# Side-chain swaps in a minibinder against methyltransferase D

The target was ribosomal RNA small subunit methyltransferase D from Clostridiaceae, possibly a single domain of it, and the binder was a 91-residue miniprotein.

Target sequence: MRIISGKARGRKILGPKNEGREPQKGDPRATRPTLDRVKESMFNILGKDVYGRRVLDLFAGTGSLGLEAASRGASDVVLVDHFKETYDLLVENIQTLGFNKECQALFMDWQKALGQLARTGRPFDLVFIDPPYLNEMIPPAMAYLEAHHLISSKGIIVTKIDTSEEVFQGTAAFPLSDVRNYGNTTLVFYRARQEDE

Starting binder: MSELEKAIEEMEEYAKKLRELGKKHPVYVGDVRLKGVGRVLLFIVPSYEALEDPEMRETFKKFVKAFTKLLQIAQRDPKIKIEFSDVDEIN

This is the structural model for those sequences.
Amino acid sequence: MRIISGKARGRKILGPKNEGREPQKGDPRATRPTLDRVKESMFNILGKDVYGRRVLDLFAGTGSLGLEAASRGASDVVLVDHFKETYDLLVENIQTLGFNKECQALFMDWQKALGQLARTGRPFDLVFIDPPYLNEMIPPAMAYLEAHHLISSKGIIVTKIDTSEEVFQGTAAFPLSDVRNYGNTTLVFYRARQEDE
Amino acid sequence: MSELEKAIEEMEEYAKKLRELGKKHPVYVGDVRLKGVGRVLLFIVPSYEALEDPEMRETFKKFVKAFTKLLQIAQRDPKIKIEFSDVDEIN
């Protein structure tokens, strides 16, 4: 996994599989370009909505999405992960990429993290919700973010689901705004409802 | 039975099951208030540890389906507003 653009363009993000050095024999091309292509497309769609923005990566893993946002000039990034092994890699990636001032890693469950952030933080302009193995977490996570007032009036929520999954239509405050299919992966965008005139 | 009442009953059914399963596994419990209807429902999200149990995971999937129906109803009916608050914030 690599940073695609910005201050850390081309820099490597360490992951659990990077401990092994043997490249997979047989099918070298199919998975790597597809993953980079989806991330690149996600940030192309976001465009100018990353620079200077406050970002939450609620299921960060090793930090692929949140660290990309930092590289592209996000003002600060909070990255949440509850697995110790991936959290340790996330902290290492923040340090290696030189993002210790921009990025804060939290080692806890996402529900606890949102409760803590609501008491001590400001709302986020961009939230990534990419839970491994359980897209059923997306509606509860969006509801908790809304209930804790953690998404700003210009807020954007980005989710990544298997294309076979049903697309959550959003909430009254954050309706569905865009759906983009990339083979087995679908990107789903929710934008804050603007005040009516 | 109305679409709203069916969604409420499903949420209550699966919340009750999640609470029973939660006696063995950590869960997070809050409230969902349906303004305009005068109902308060339990909202239960299992921890990641709890979701290792297949029964918890299947029950949670059904709970979220019922919750999602409720969200969709509220999007279409301006008299129904969904709020997540503890009792102290409402009072």

The site combined helical target residues, including W110 to K112 and much of E136 to H148, with loop residues such as F59, H82, D109, L134, F168 and A172. All structures and binding effects here were computed, not measured, so read them as predictions. Each swap was made on the best design so far, called the parent.

## 1. R57Y

Carrying R57Y, the binder was unchanged from the parent in predicted binding. The arginine, in helix 3, had hydrogen-bonded to the backbone of target Y133 and rested against target L134. Tyrosine kept only the L134 contact, suggesting that the bond contributed little. The parent stayed.

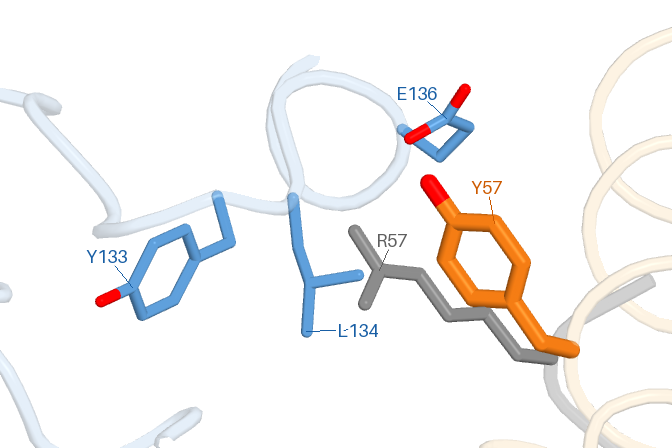
R57Y beside target Y133, L134 and E136, with the old side chain gray, the new one orange and target residues blue. Dashes in these pictures mark polar contacts in a single prediction; the discussion ignores those that don't recur across predictions.

## 2. T68Y

With T68Y, modelled association was disfavored relative to the parent, and the swap was dropped. Both side chains met target F168 from helix 3. The contacts did not explain the loss, though the ring may have been too bulky there.

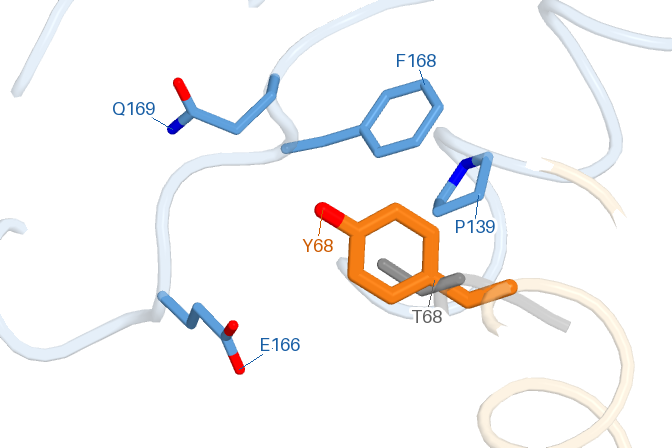
T68Y with target P139, E166, F168 and Q169.

## 3. F60R

With F60R included, the binder was expected to underperform the parent, which stayed. The helix 3 phenylalanine had lain against target E136 and M137. Arginine kept both contacts, formed a salt bridge with E136 and took over binder R57's contacts with target Y133 and L134, while binder V64 lost target P139. The new polar bonds probably did not repay the loss of a hydrophobic ring.

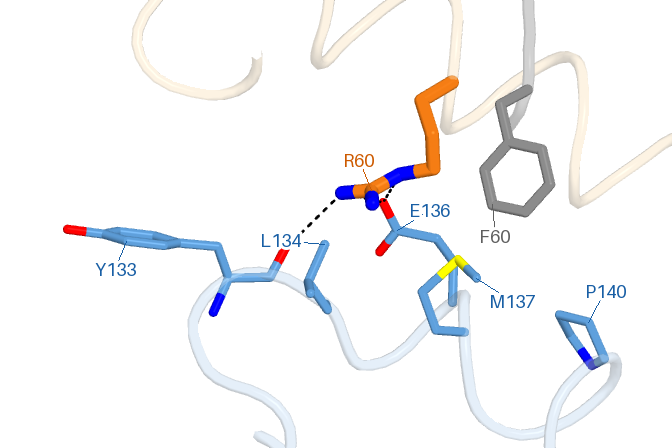
F60R with target Y133, L134, E136, M137 and P140.

## 4. Y48E

Y48E moved predicted binding in neither direction and was not kept. Tyrosine, in helix 2, had touched target F59 and H82, whereas glutamate touched H82 and L134. An aromatic ring was apparently dispensable here.

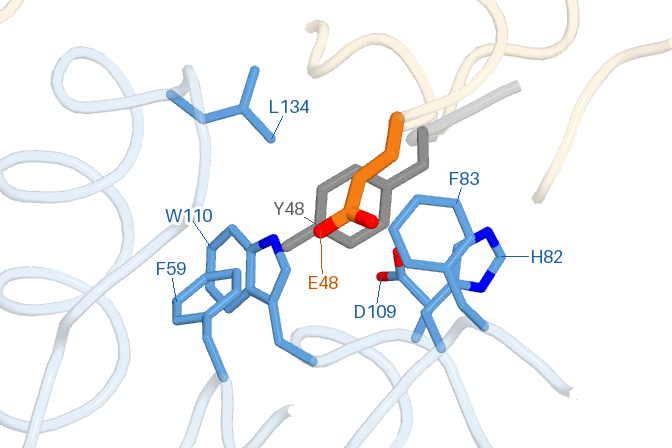
Y48E with target F59, H82, F83, D109, W110 and L134.

## 5. Q75A

Adding Q75A was predicted to tighten binding, and this variant became the parent. From helix 3, glutamine had only grazed target Q169 to A172 and P175, while alanine settled against A172. A methyl group plausibly fitted this loop better than a long polar chain, and alanine also favors helices. Elsewhere, binder Y48 gained target F83 and binder V64 gained target E136.

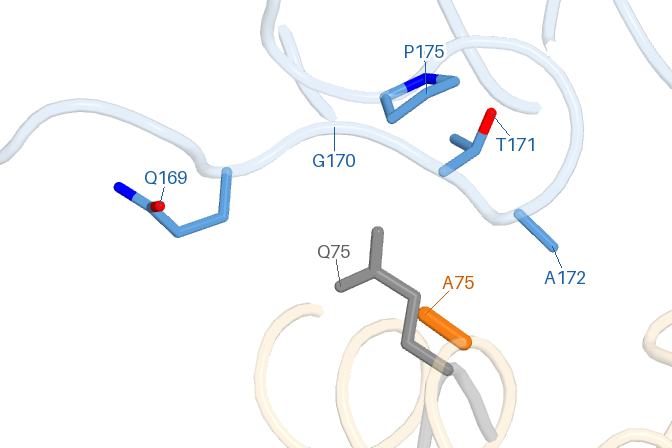
Q75A with target Q169, G170, T171, A172 and P175.

## 6. K61F

With K61F, modelled association seemed to deteriorate, so the parent stayed. Phenylalanine still touched target E136 from helix 3 but lacked lysine's salt bridge to it. Binder R57 and V64 also lost target L134 and P139, respectively. A large nonpolar ring beside a carboxylate may have cost more than the missing charge did.

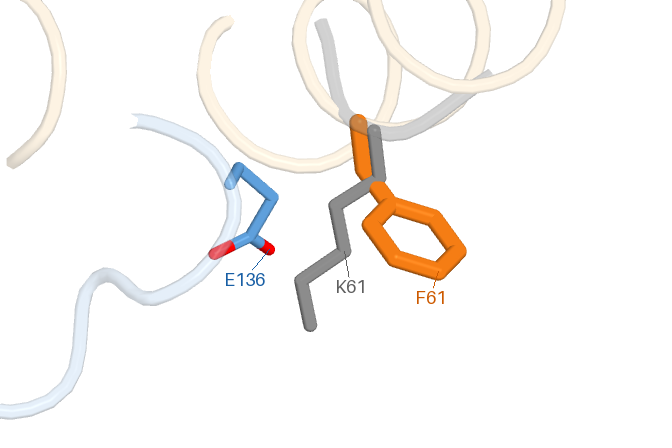
K61F with target E136.

## 7. V87L

Carrying V87L, the binder was greatly improved in predicted binding and became the parent. Valine, in a loop, had made no lasting contact, but leucine reached target Q111 and Y144. Backbone hydrogen bonds also appeared between binder P46 and target Q111, and between binder F84 and target H148. The extra reach probably helped seat the neighboring strands.

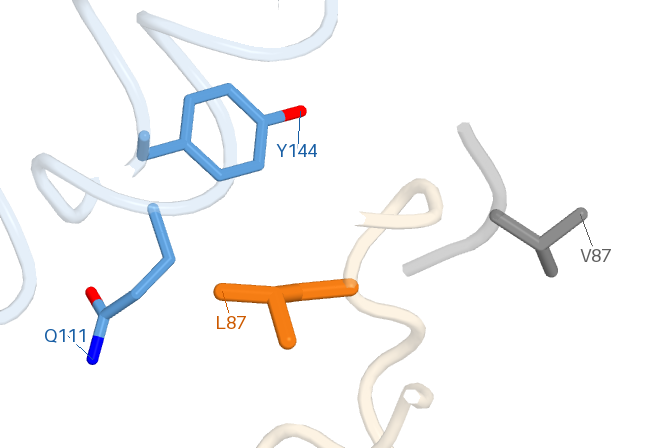
V87L with target Q111 and Y144, the old binder laid onto the new pose.

## 8. Y28R

For Y28R, computed association was strongly disfavored relative to the parent, and the swap was discarded. The strand 1 tyrosine had hydrogen-bonded to target D109 and leaned on target Q111. Arginine made a salt bridge with D109 but left Q111 and approached the positive target K112. Binder Q72 gained a bond to the backbone of target G170, but binder P46 and F84 lost their backbone bonds. Repulsion and poorer seating likely outweighed the gains.

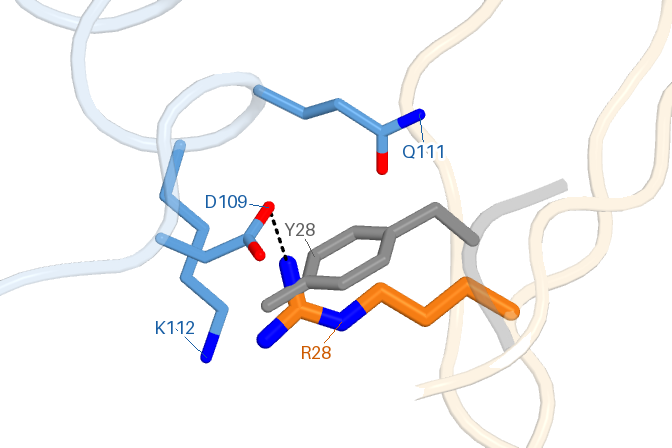
Y28R with target D109, Q111 and K112.

## 9. V32A

With V32A included, the binder was expected to track the parent closely. Neither residue at this strand 1 position engaged the target consistently. The backbone bond between binder F84 and target H148 disappeared without evident cost, and the parent stayed.

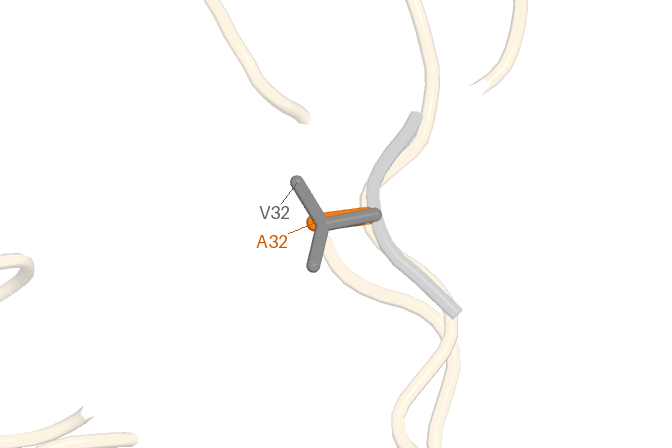
V32A, with no target residue near enough to draw.

## 10. R57L

R57L left predicted binding level and was not adopted. In this parent, arginine had bonded to the backbone of target Y133 and paired with target E136, whereas leucine simply touched target L134. Together with R57Y, this suggested that the position's polar contacts were replaceable.

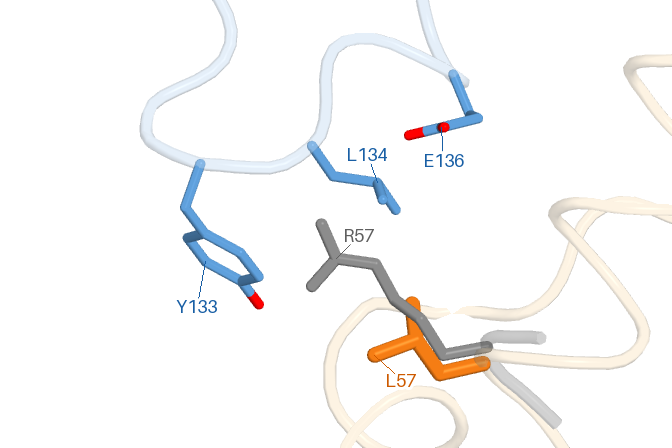
R57L with target Y133, L134 and E136.

## 11. P46H

Adding P46H was predicted to make binding far weaker, so proline stayed. Its backbone in strand 2 had hydrogen-bonded to target Q111, which histidine scarcely reached. Binder F43, V45 and Y48 also lost target P140, M137 and W110, respectively. Proline's rigidity may have held this whole segment in shape.

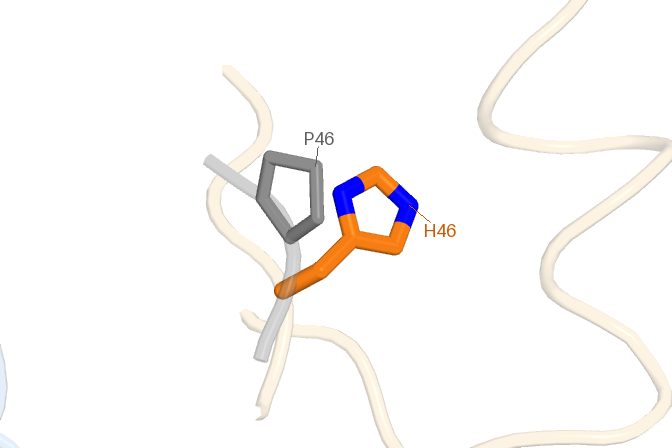
P46H, with no target residue near enough to draw.

## 12. Y48R

With Y48R, modelled association seemed to worsen, and the swap was dropped. In this parent, tyrosine had touched target F59, H82, D109, W110 and L134, while arginine met only H82 and F83. Since glutamate had been tolerated, arginine's length or positive charge was a likelier cause than loss of the ring alone.

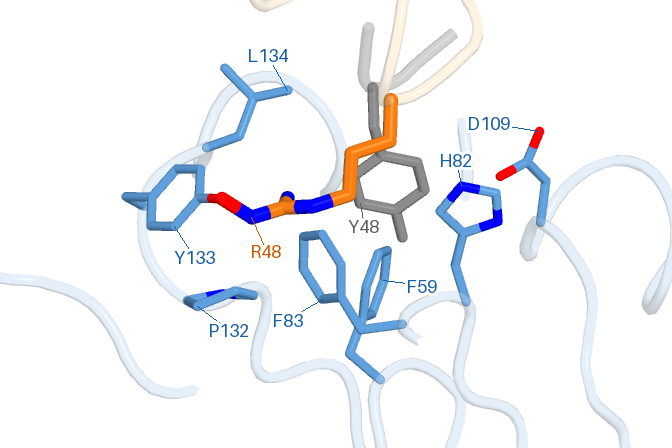
Y48R with target residues including F59, H82, F83, D109 and L134.

## 13. F84I

Carrying F84I, the binder was improved in predicted binding and became the parent. Phenylalanine, in strand 3, had rested on target Y144. Isoleucine kept that contact and the backbone bond to target H148, and added target A143 and A147, although binder V45 lost target M137. A branched, strand-favoring side chain probably nested better against these small helical residues.

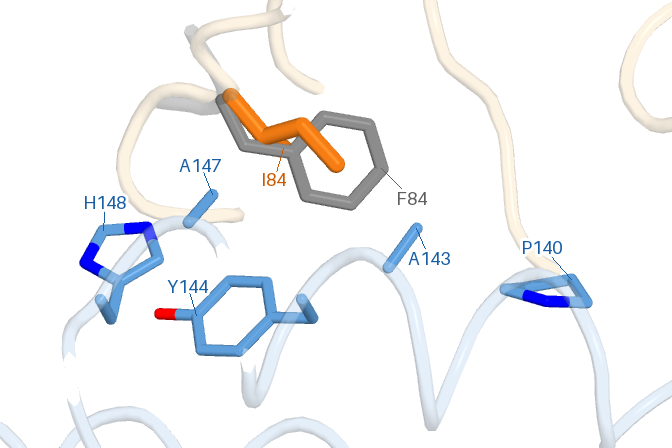
F84I with target P140, A143, Y144, A147 and H148.

## 14. K61G

For K61G, computed association was on par with the parent, which stayed. Lysine had touched target E136, here without a salt bridge, and glycine hardly reached it. Tolerating the loss of the side chain suggested that K61F had suffered from the ring it introduced.

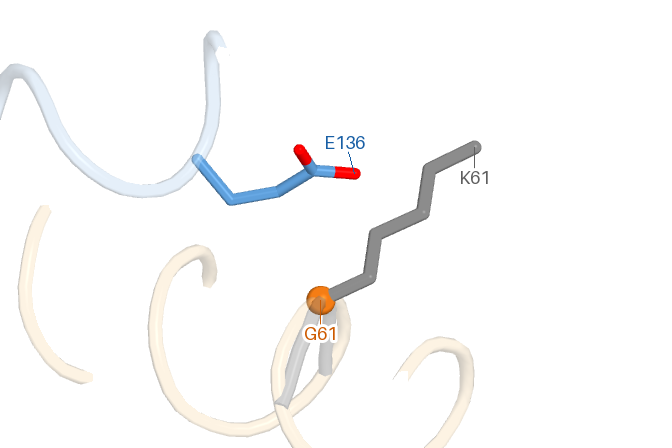
K61G with target E136.

## 15. F67W

With F67W included, the binder was expected to fall far short of the parent, and the swap was rejected. Phenylalanine had met target A143 from helix 3, and tryptophan added target P139 and P140. The wider contact did not explain the loss, but the larger ring may have crowded a rigid stretch of helix.

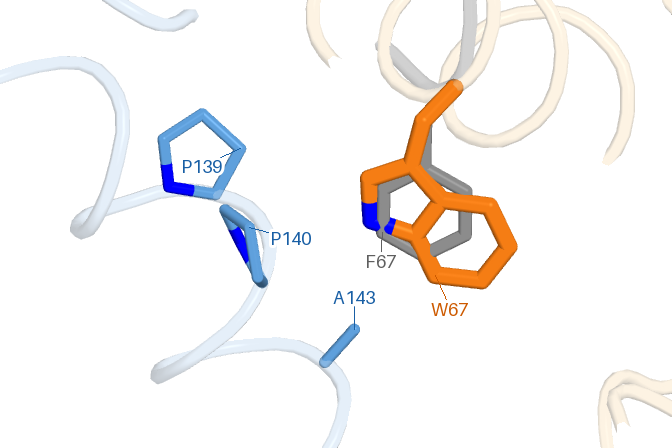
F67W with target P139, P140 and A143.

## 16. T68S

T68S shifted predicted binding neither up nor down and was not kept. Serine preserved threonine's contact with target F168, while binder Q72 gained target Q169 and binder L51 lost target L134. Set beside T68Y, this pointed to a preference for small side chains.

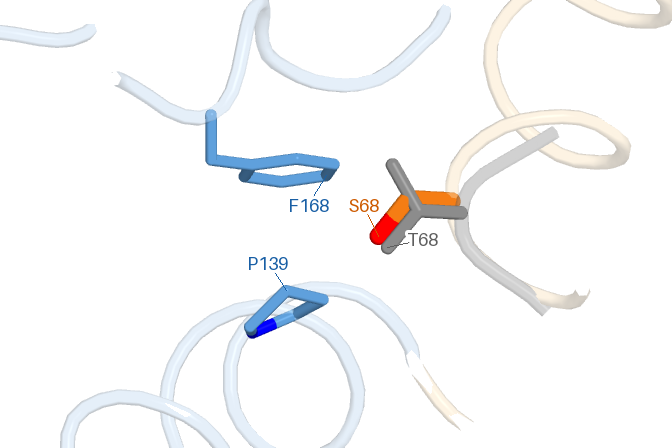
T68S with target P139 and F168.

## 17. S47M

Adding S47M was predicted to make no real difference, so the parent stayed. The loop serine had skimmed target D109 and Q111, and methionine skimmed only D109. Neighboring contacts shifted, but the longer side chain apparently found no surface to bury against.

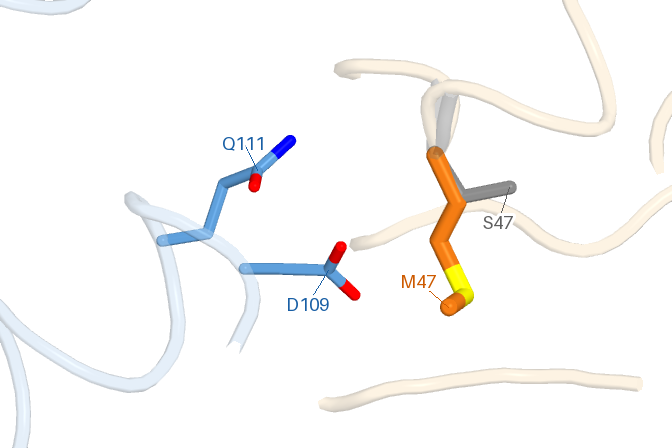
S47M with target D109 and Q111.

## 18. V45I

With V45I, modelled association seemed to hold, and the swap was not adopted. Isoleucine kept the strand 2 valine's contacts with target W110 and Q111 and added target P140. There appeared to be room for the extra carbon but little reward for it.

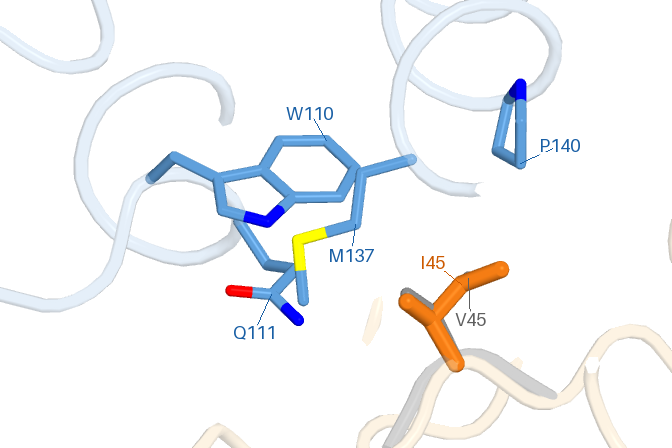
V45I with target W110, Q111, M137 and P140.

## The resulting design and what the predictions favored

The best design carried Q75A, F84I and V87L, and its predicted binding was far better than the start's.

Final binder: MSELEKAIEEMEEYAKKLRELGKKHPVYVGDVRLKGVGRVLLFIVPSYEALEDPEMRETFKKFVKAFTKLLQIAARDPKIKIEISDLDEIN

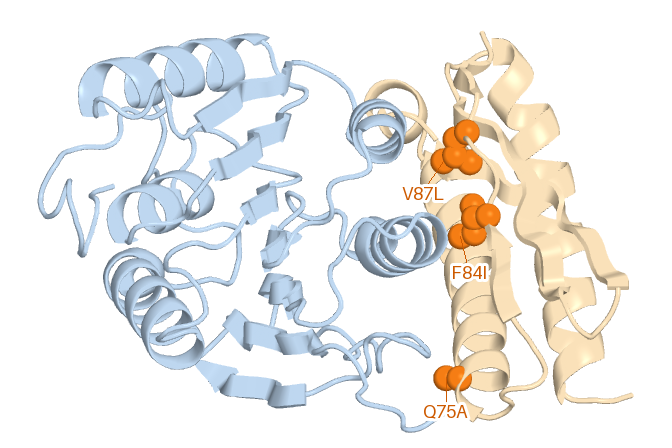
The final complex, with the target pale blue, the binder pale orange and side chains that differ from the start as orange spheres.

In this confidently modelled interface, binder Y28, V45, P46 and L87 gathered around target Q111. The predictions favored tyrosine at 28, bonded to target D109, and proline at 46, while 45 accepted valine or isoleucine. They also favored aliphatic side chains of suitable reach: leucine at 87 against target Y144, and isoleucine at 84 against target A143, Y144 and A147. The backbones of binder I84 and S85 bonded to target H148, and binder F43 covered target P140.

Binder helix 3 carried much of the rest, with F60, V64, F67 and L71 lining the target from E136 to A143 and out to F168. Here the predictions favored phenylalanine at 60 and 67, a small residue at 68 and alanine at 75. Binder positions 32, 47 and 57 tolerated the swaps tried.

The swaps to avoid, by these predictions, were arginine at binder positions 28, 48 or 60, histidine at 46, and added aromatic bulk at 61, 67 or 68. Fit appeared to matter more than extra contacts or a new salt bridge.